# Nanobody mutations at an interface with L-ribulose-5-phosphate 4-epimerase

## The starting design

The starting design is a 115-residue nanobody that rests its three binding loops, the CDRs, against a helix and neighboring loops of a bacterial L-ribulose-5-phosphate 4-epimerase. All structures and binding outcomes here are computed, not measured.

Target sequence: MLCWEKSSTFCVQSIDIDPIPCYGTTHADYFYGEIPCVRCLTKEEINSAYEENTGHLIVSEFKRMKKDVMAVPAVLCKNHGPFSWGKDAKEAIHNAVVLEEVAKMAYRTELIHPQVAPAPQELQDKHYFRKHGANAYYGQN

Starting nanobody: QLQLVESGGGLVQAGGSMRLSCAASRNSGIKYAGWHRQAPGKQRELVAKIHIDVPIYADSVKGRFTISRDNTKNTVYLQMNSLKVEDTAVYYCAAIKRGTRELYWGQGTQVTVSS

The predicted pose of the binder on its target:
């Protein structure tokens, strides 16, 4: 739902979309690396145990990509929309808000500069681990 | 590797219309596509681009040209209306394949607008 706004048309209804690269420090503060995009569910997966099959797809794709589900607690599911999660409902909702904003920024960045490179890894690491490293934040909230 | 094949160019009278097509290789999704043109003795210039579903046009063609894509055919189109002699150029398709940042170019198709 959050990615379906016309002004931020990152979530497409029919064609493959790319993962969202980390283009800046707002993204890096919350997600370590790119936000993946996974395939459409098959007709069988849609017509039976739909929610369960969506969860299975997300888990299997993160395993295949060797991504840490807690380092990138967000995913785009083609033709379904964005999903986010967290330790509790408050964190999951916050991650969903951040995902929408980061997707809008990434879309606009790519529209302006189609060949834009992701932020340097050193900058990504600095921002992510500053916010998520135990030594840097002392248990925020 | 993404391959791009342009078609649809040729000779047309001023005020006329023409549609260019750019077909991308099967099994290759495109994230970004654009049309560029190069007149003799001039630098190649952007004509129109489309990122996912949002088009952007050069001022010189705005209101006359329309870029679109057919996702099921993996094809990008440039509809050119109200053609002017100054639109005469070789038109090149450019695209970025999904999953990469590499820009690919077609071979070009000649558009000649006669007065």
């Amino acid at each position: 739902m959050l990615c379906w706004e016309k002004s931020s048309t990152f979530c497409v209804q029919s064609i493959d979309i790319d993962p969202i690269p980390c283009y800046g420090t707002t993204h890096a503060d919350y997600f370590y690396g790119e936000i993946p995009c996974v395939r459409c569910l098959t007709k069988e997966e849609i017509n039976s145990a739909y929610e369960e099959n969506t969860g299975h797809l997300i888990v299997s794709e993160f395993k295949r990509m060797k991504k840490d589900v807690m380092a990138v607690p967000a995913v785009l599911c083609k033709n379904h929309g964005p999903f986010s999660w967290g330790k509790d409902a408050k964190e999951a909702i916050h991650n969903a808000v951040v995902l929408e904003e980061v997707a809008k920024m990434a879309y606009r960045t790519e529209l302006i500069h189609p060949q834009v490179a992701p932020a340097p890894q050193e900058l990504q690491d600095k921002h992510y681990f500053r916010k998520h490293g135990a030594n840097a934040y002392y248990g925020q909230n | 590797q993404l391959q791009l094949v342009e078609s649809g160019g040729g000779l047309v009278q001023a005020g006329g219309s023409m549609r260019l097509s750019c077909a991308a290789s099967r099994n290759s999704g495109i994230k970004y596509a654009g049309w560029h043109r190069q007149a003799p003795g001039k630098q190649r210039e952007l004509v129109a681009k489309i990122h996912i579903d949002v088009p952007i046009y050069a001022d010189s063609v705005k209101g006359r040209f329309t870029i679109s894509r057919d996702n099921t055919k993996n094809t990008v189109y440039l509809q050119m209306n109200s053609l002017k002699v100054e639109d005469t150029a070789v038109y090149y398709c450019a695209a970025i394949k999904r999953g990469t940042r590499e820009l690919y170019w077609g071979q070009g198709t000649q558009v000649t607008v006669s007065s």

Numbering runs sequentially along each chain, without an antibody scheme.

CDR2 covers the target helix. Binder I52, V54 and I56 lie over target Y107 and L111, and binder K49 hydrogen-bonds to the L111 backbone. Binder H51 nestles among target Y107, E110 and L111, hydrogen-bonding to E110 and, through its own backbone, to Y107.

At an acidic target loop, D16 to D18, binder K31 forms a salt bridge with D18, while binder R98 and G99 supply hydrogen bonds. On another target loop, P114 meets binder Y32 and I96, and Q115 and A117 meet binder R101.

Each trial mutates the running best, initially this nanobody.

## Trial 1: R98Y, R101N and E102Q

With R98Y, R101N and E102Q, the binder's predicted hold on the target loosens. The original arginines hydrogen-bond to the target backbone, R98 at D16 and R101 at Q115, while binder E102 only grazes Q115. The replacements may lack the arginines' reach, but the variant has no reliable pose to check.

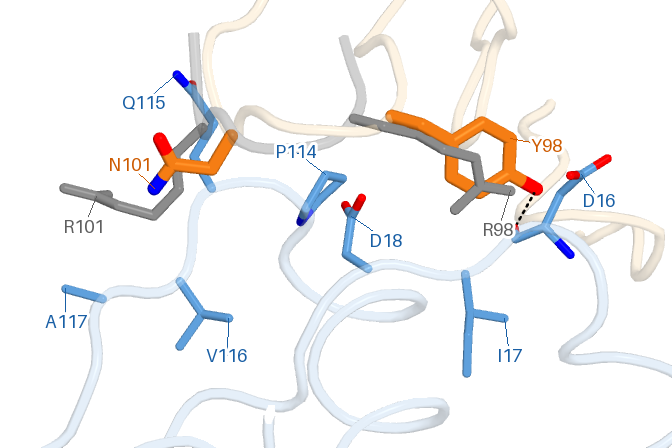
R98Y and R101N near target D16 to D18 and P114 to A117, with old side chains gray, new ones orange and target residues blue. Only one of the repeated predictions is pictured each time, with dashes for its possible hydrogen bonds; a bond that most other predictions lack is treated as absent in the text.

## Trial 2: Y32L and R98N

Computed affinity following Y32L and R98N turns out lower. The mutations remove an aromatic ring from beside target P114 and a positive charge from beside the acidic loop. Either loss could matter, and the new contacts are uncertain.

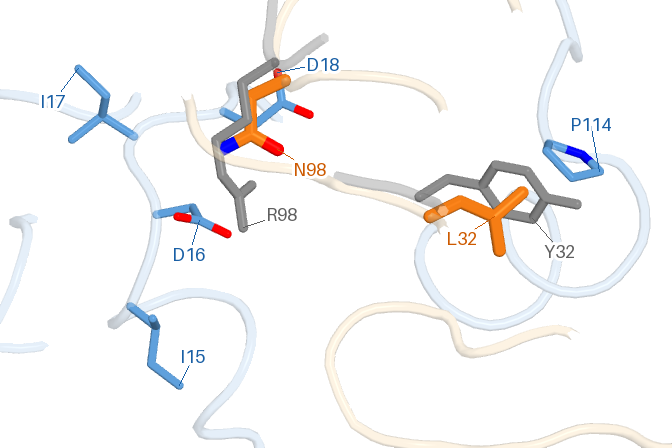
R98N and Y32L beside target I15 to D18 and P114.

## Trial 3: G99F and E102L

Should G99F and E102L be adopted, the target is expected to be held more weakly. Binder E102 makes little contact, but the G99 backbone hydrogen-bonds to target D18. Glycine may allow a turn that phenylalanine disfavors, although the variant cannot be placed with confidence.

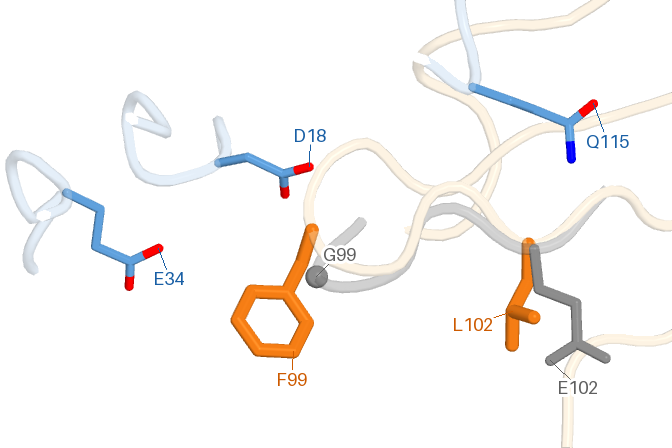
G99F and E102L, overlaid on the earlier design's pose, with target D18, E34 and Q115.

## Trial 4: K31R, I52L and G99R

The predicted interface for K31R, I52L and G99R is worse than that of the running best. Originally, binder K31 and G99 engage target D18, and binder I52 touches target Y107. Extra positive charge near an aspartate is apparently not enough, and without a dependable pose the cause stays open.

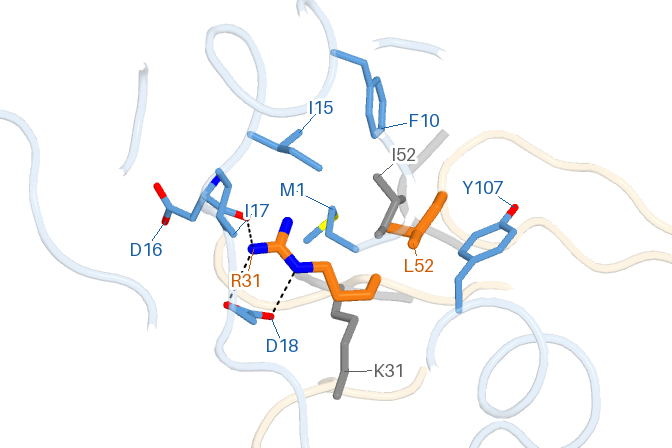
K31R and I52L with target F10, I15 to D18 and Y107.

## Trial 5: K31Y, H51Y and R101H

With K31Y, H51Y and R101H, the modelled grip slackens. The old residues make polar contacts with target D18, E110 and Q115, respectively. Where the new rings settle is unclear, but a neutral tyrosine cannot keep the lysine's salt bridge, which may contribute.

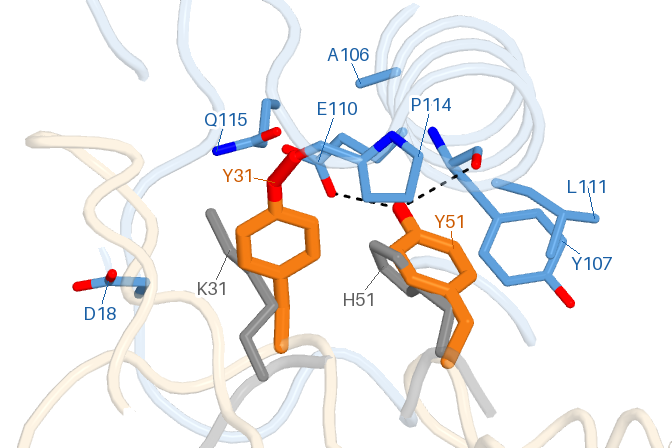
H51Y and K31Y with target D18, Y107, E110 and L111.

## Trial 6: Y32G, I96T and R101Q

Predicted affinity after Y32G, I96T and R101Q comes out lower. Binder Y32 and I96 both lean on target P114, so shrinking them plausibly uncovers its nonpolar ring. Replacing binder R101 may also disturb bonding to target Q115. No trustworthy pose separates these possibilities.

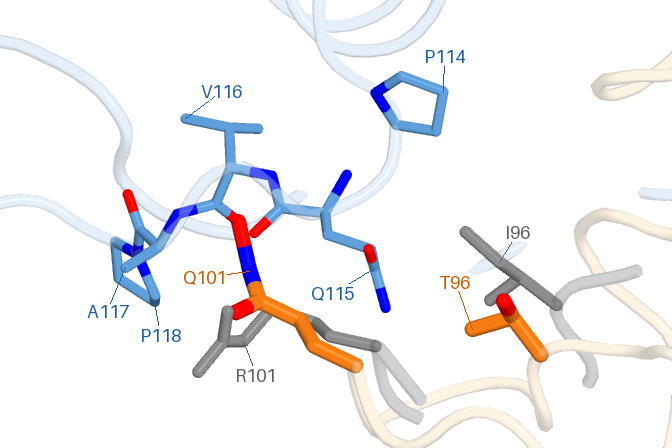
R101Q and I96T along target P114 to P118.

## Trial 7: I52L, I56F and L103V

Should the binder take on I52L, I56F and L103V, a weaker hold is predicted. The original residues touch target Y107, L111 and, marginally, Q115, respectively. All the replacements remain hydrophobic, suggesting a problem of shape, though their placement is unresolved.

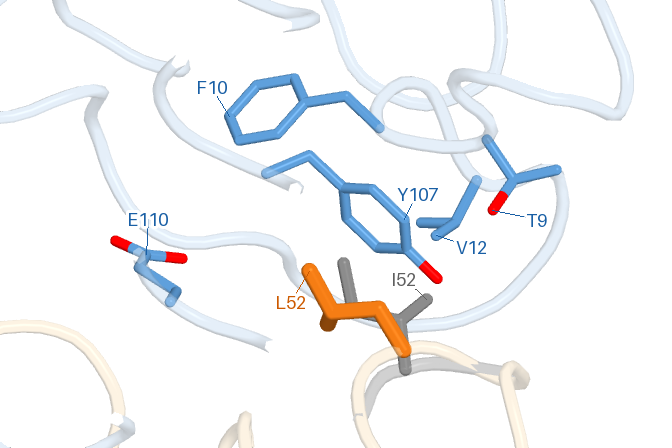
I52L, overlaid on the earlier design's pose, near target F10, Y107 and E110.

## Trial 8: I52Y

The computed interface for I52Y is far better than that of the running best. Where isoleucine rests on target Y107, tyrosine lies against target I17 and hydrogen-bonds to the D18 backbone. Binder R98 also gains a salt bridge with target D16.

Tyrosine combines a ring for packing with a hydroxyl for hydrogen bonding, which seems to suit a loop offering both a nonpolar side chain and accessible backbone. As the only mutation, I52Y earns the credit, and it is carried forward.

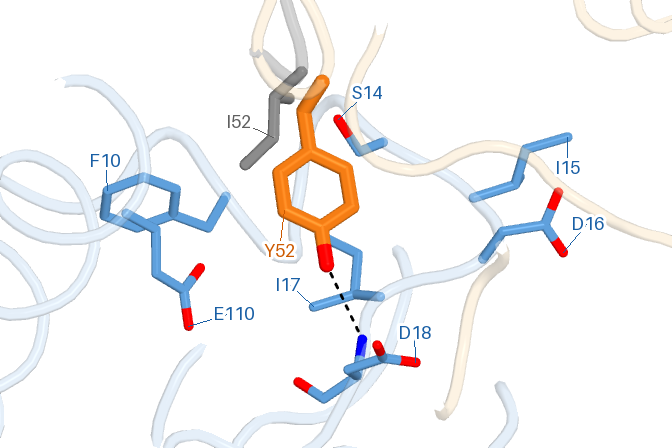
I52Y with target F10, S14 to D18 and E110.

## Trial 9: K49I and V54K

With K49I and V54K, the predicted hold loosens. In the running best, binder K49 hydrogen-bonds to the backbone of target L111 and I112, whereas isoleucine merely touches L111. Binder K54 retains the contact with target Y107, which binder Y52 now also meets. Lysine suits the backbone carbonyls at a helix end, so losing those bonds is a plausible cost, though V54K may share responsibility.

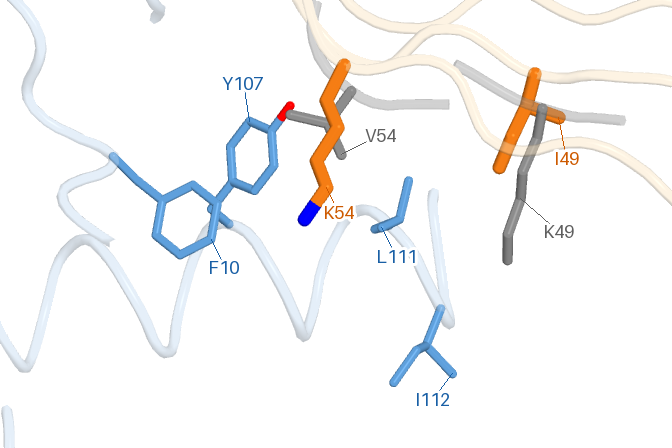
V54K and K49I with target F10, Y107, L111 and I112.

## Trial 10: G29R and I56L

Modelled affinity following G29R and I56L turns out higher. Binder G29 has no lasting target contact, but arginine reaches target D16 to form a salt bridge. At binder position 56, leucine covers target L111 as isoleucine does. The added charge pair is the more evident explanation, but neither mutation is tested alone. Both join the running best.

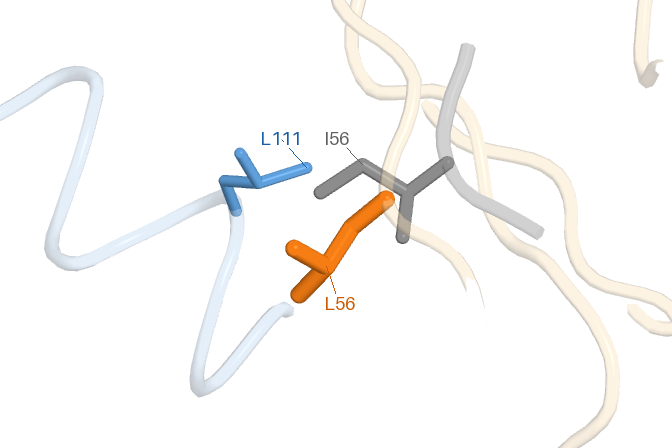
I56L beside target L111.

## Trial 11: Y32W, R98I and T100G

Should Y32W, R98I and T100G be adopted, the target is expected to be held far more weakly. Binder R98 by now forms salt bridges with target D16 and D18 and hydrogen-bonds to the backbone of D16 and I17. Isoleucine keeps only packing against D16.

Binder W32 stays on target P114 and adds a hydrogen bond to the L111 backbone. Binder position 100 loses a glancing contact with target D18, and binder L103 no longer packs against target Q115. The arginine's lost polar network probably dominates.

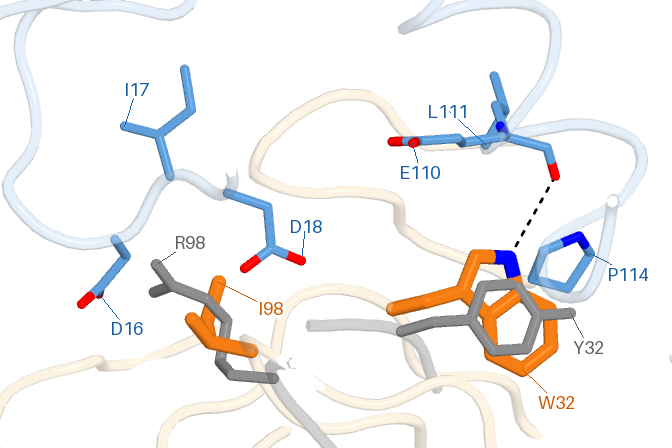
R98I and Y32W with target D16 to D18, E110, L111 and P114.

## Trial 12: K31Y and K49W

The predicted interface for K31Y and K49W is far worse than that of the running best. Binder K31 pairs with target D18, and binder K49 bonds to the backbone of target L111 and I112. Bulky neutral rings probably cannot fill these roles, although the variant's pose is too uncertain to show it.

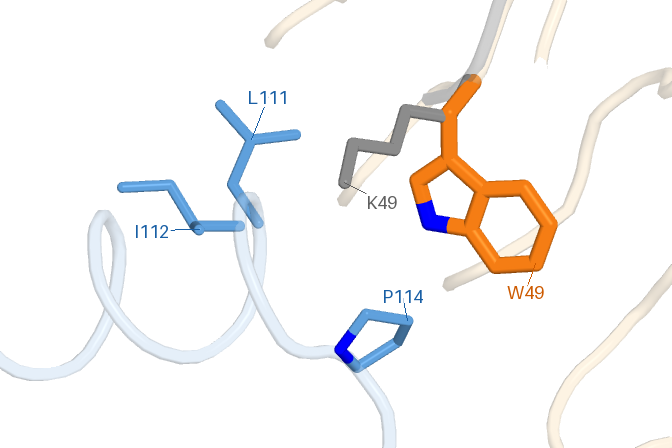
K49W, overlaid on the earlier design's pose, near target L111, I112 and P114.

## Trial 13: Y32W and R98I

With Y32W and R98I, the computed hold loosens greatly. Binder W32 touches target P114 and L111 and bonds to the L111 backbone, while binder I98 again gives up the arginine's salt bridges and hydrogen bonds. The large loss of trial 11 therefore does not require T100G. R98I is the likelier cause, but it remains unseparated from Y32W.

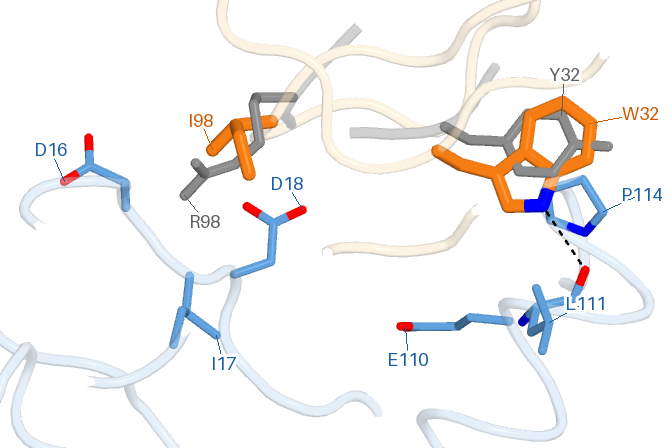
R98I and Y32W near target D16 to D18, L111 and P114.

## Trial 14: P55E, R98L and R101N

Predicted affinity after P55E, R98L and R101N comes out far lower. Binder L98 still lies along target D16 to D18, but without the arginine's polar bonds. Binder N101 keeps the hydrogen bonding to target Q115 and packs there instead of on A117. Binder position 55 makes no steady contact either way, and binder V54 gains contact with target L111. Packing alone seems a poor substitute for charge pairing at the acidic loop.

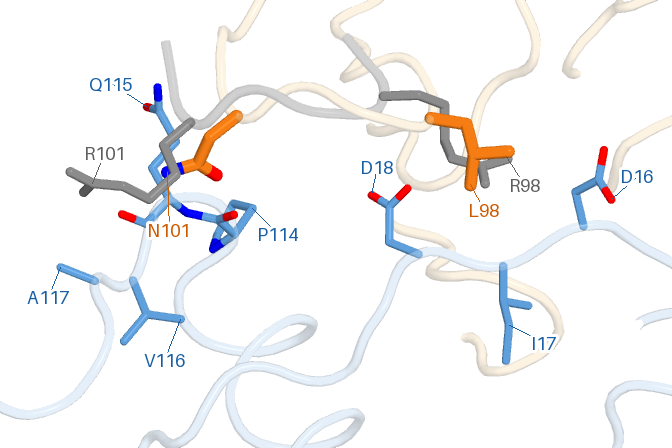
R98L and R101N with target D16 to D18 and P114 to A117.

## Trial 15: V54L, P55T and T100G

Should V54L, P55T and T100G be adopted, the target is predicted to be held more tightly. Binder L54 stays on target Y107, binder T55 now brushes target L111, and binder G100 grazes target D18 as threonine does. Elsewhere, binder R101 gains a hydrogen bond to the target V116 backbone, while binder H51 loses its packing against Y107.

The larger leucine may cover the ring better, and glycine may let CDR3 settle, but the contributions cannot be separated. All three mutations are kept.

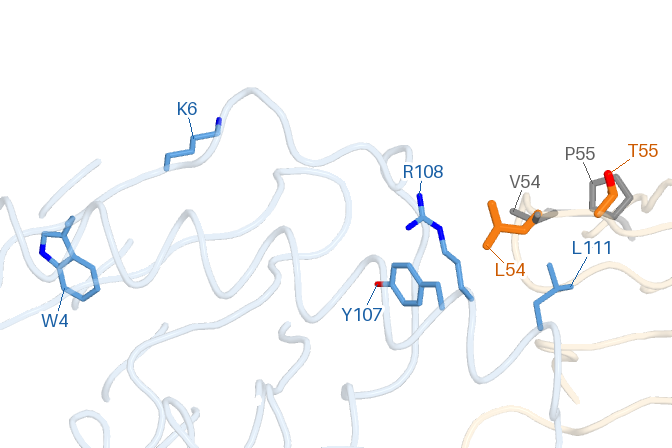
V54L and P55T near target Y107, R108 and L111.

## The final design

The overall best carries G29R, I52Y, V54L, P55T, I56L and T100G. Its interface is confidently modelled and predicted to be far better than the starting one.

Final nanobody: QLQLVESGGGLVQAGGSMRLSCAASRNSRIKYAGWHRQAPGKQRELVAKIHYDLTLYADSVKGRFTISRDNTKNTVYLQMNSLKVEDTAVYYCAAIKRGGRELYWGQGTQVTVSS

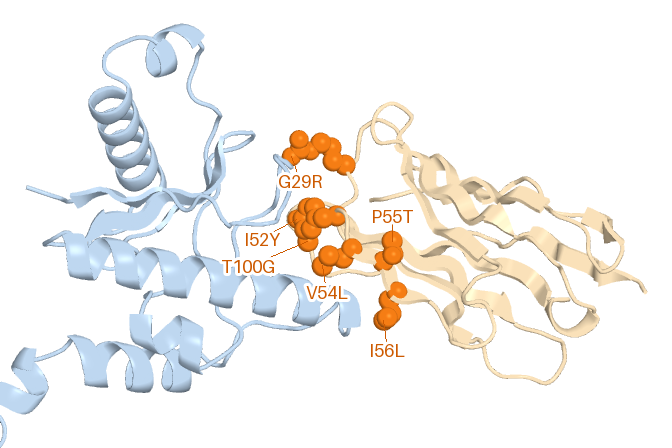
The whole final complex, with the target pale blue, the binder pale orange and side chains that differ from the start as orange spheres.

## What this target wants from a binder

At the target's acidic loop, the predictions favor long, positive side chains: binder R98 between D16 and D18, K31 at D18, and R29 at D16, although R29 also sits near the like charge of target K78. The clearest single preference is tyrosine at binder position 52, packing against target I17 and bonding to the D18 backbone.

Along the helix, they favor aliphatic residues at binder positions 54 and 56 over target Y107 and L111, with binder K49 bonding to the backbone and binder H51 to target E110. At the following loop, the favored design covers target P114 with binder Y32 and I96, rests binder L103 on target Q115, and bonds to the target backbone through binder R101.

The predictions disfavor combinations that strip the charge from binder K31, K49 or R98, replace R101, enlarge G99 or shrink the side chains around target P114. Because those mutations come in groups, each warning is an inference. Overall, the favored binder keeps its polar anchors and adds packing around them.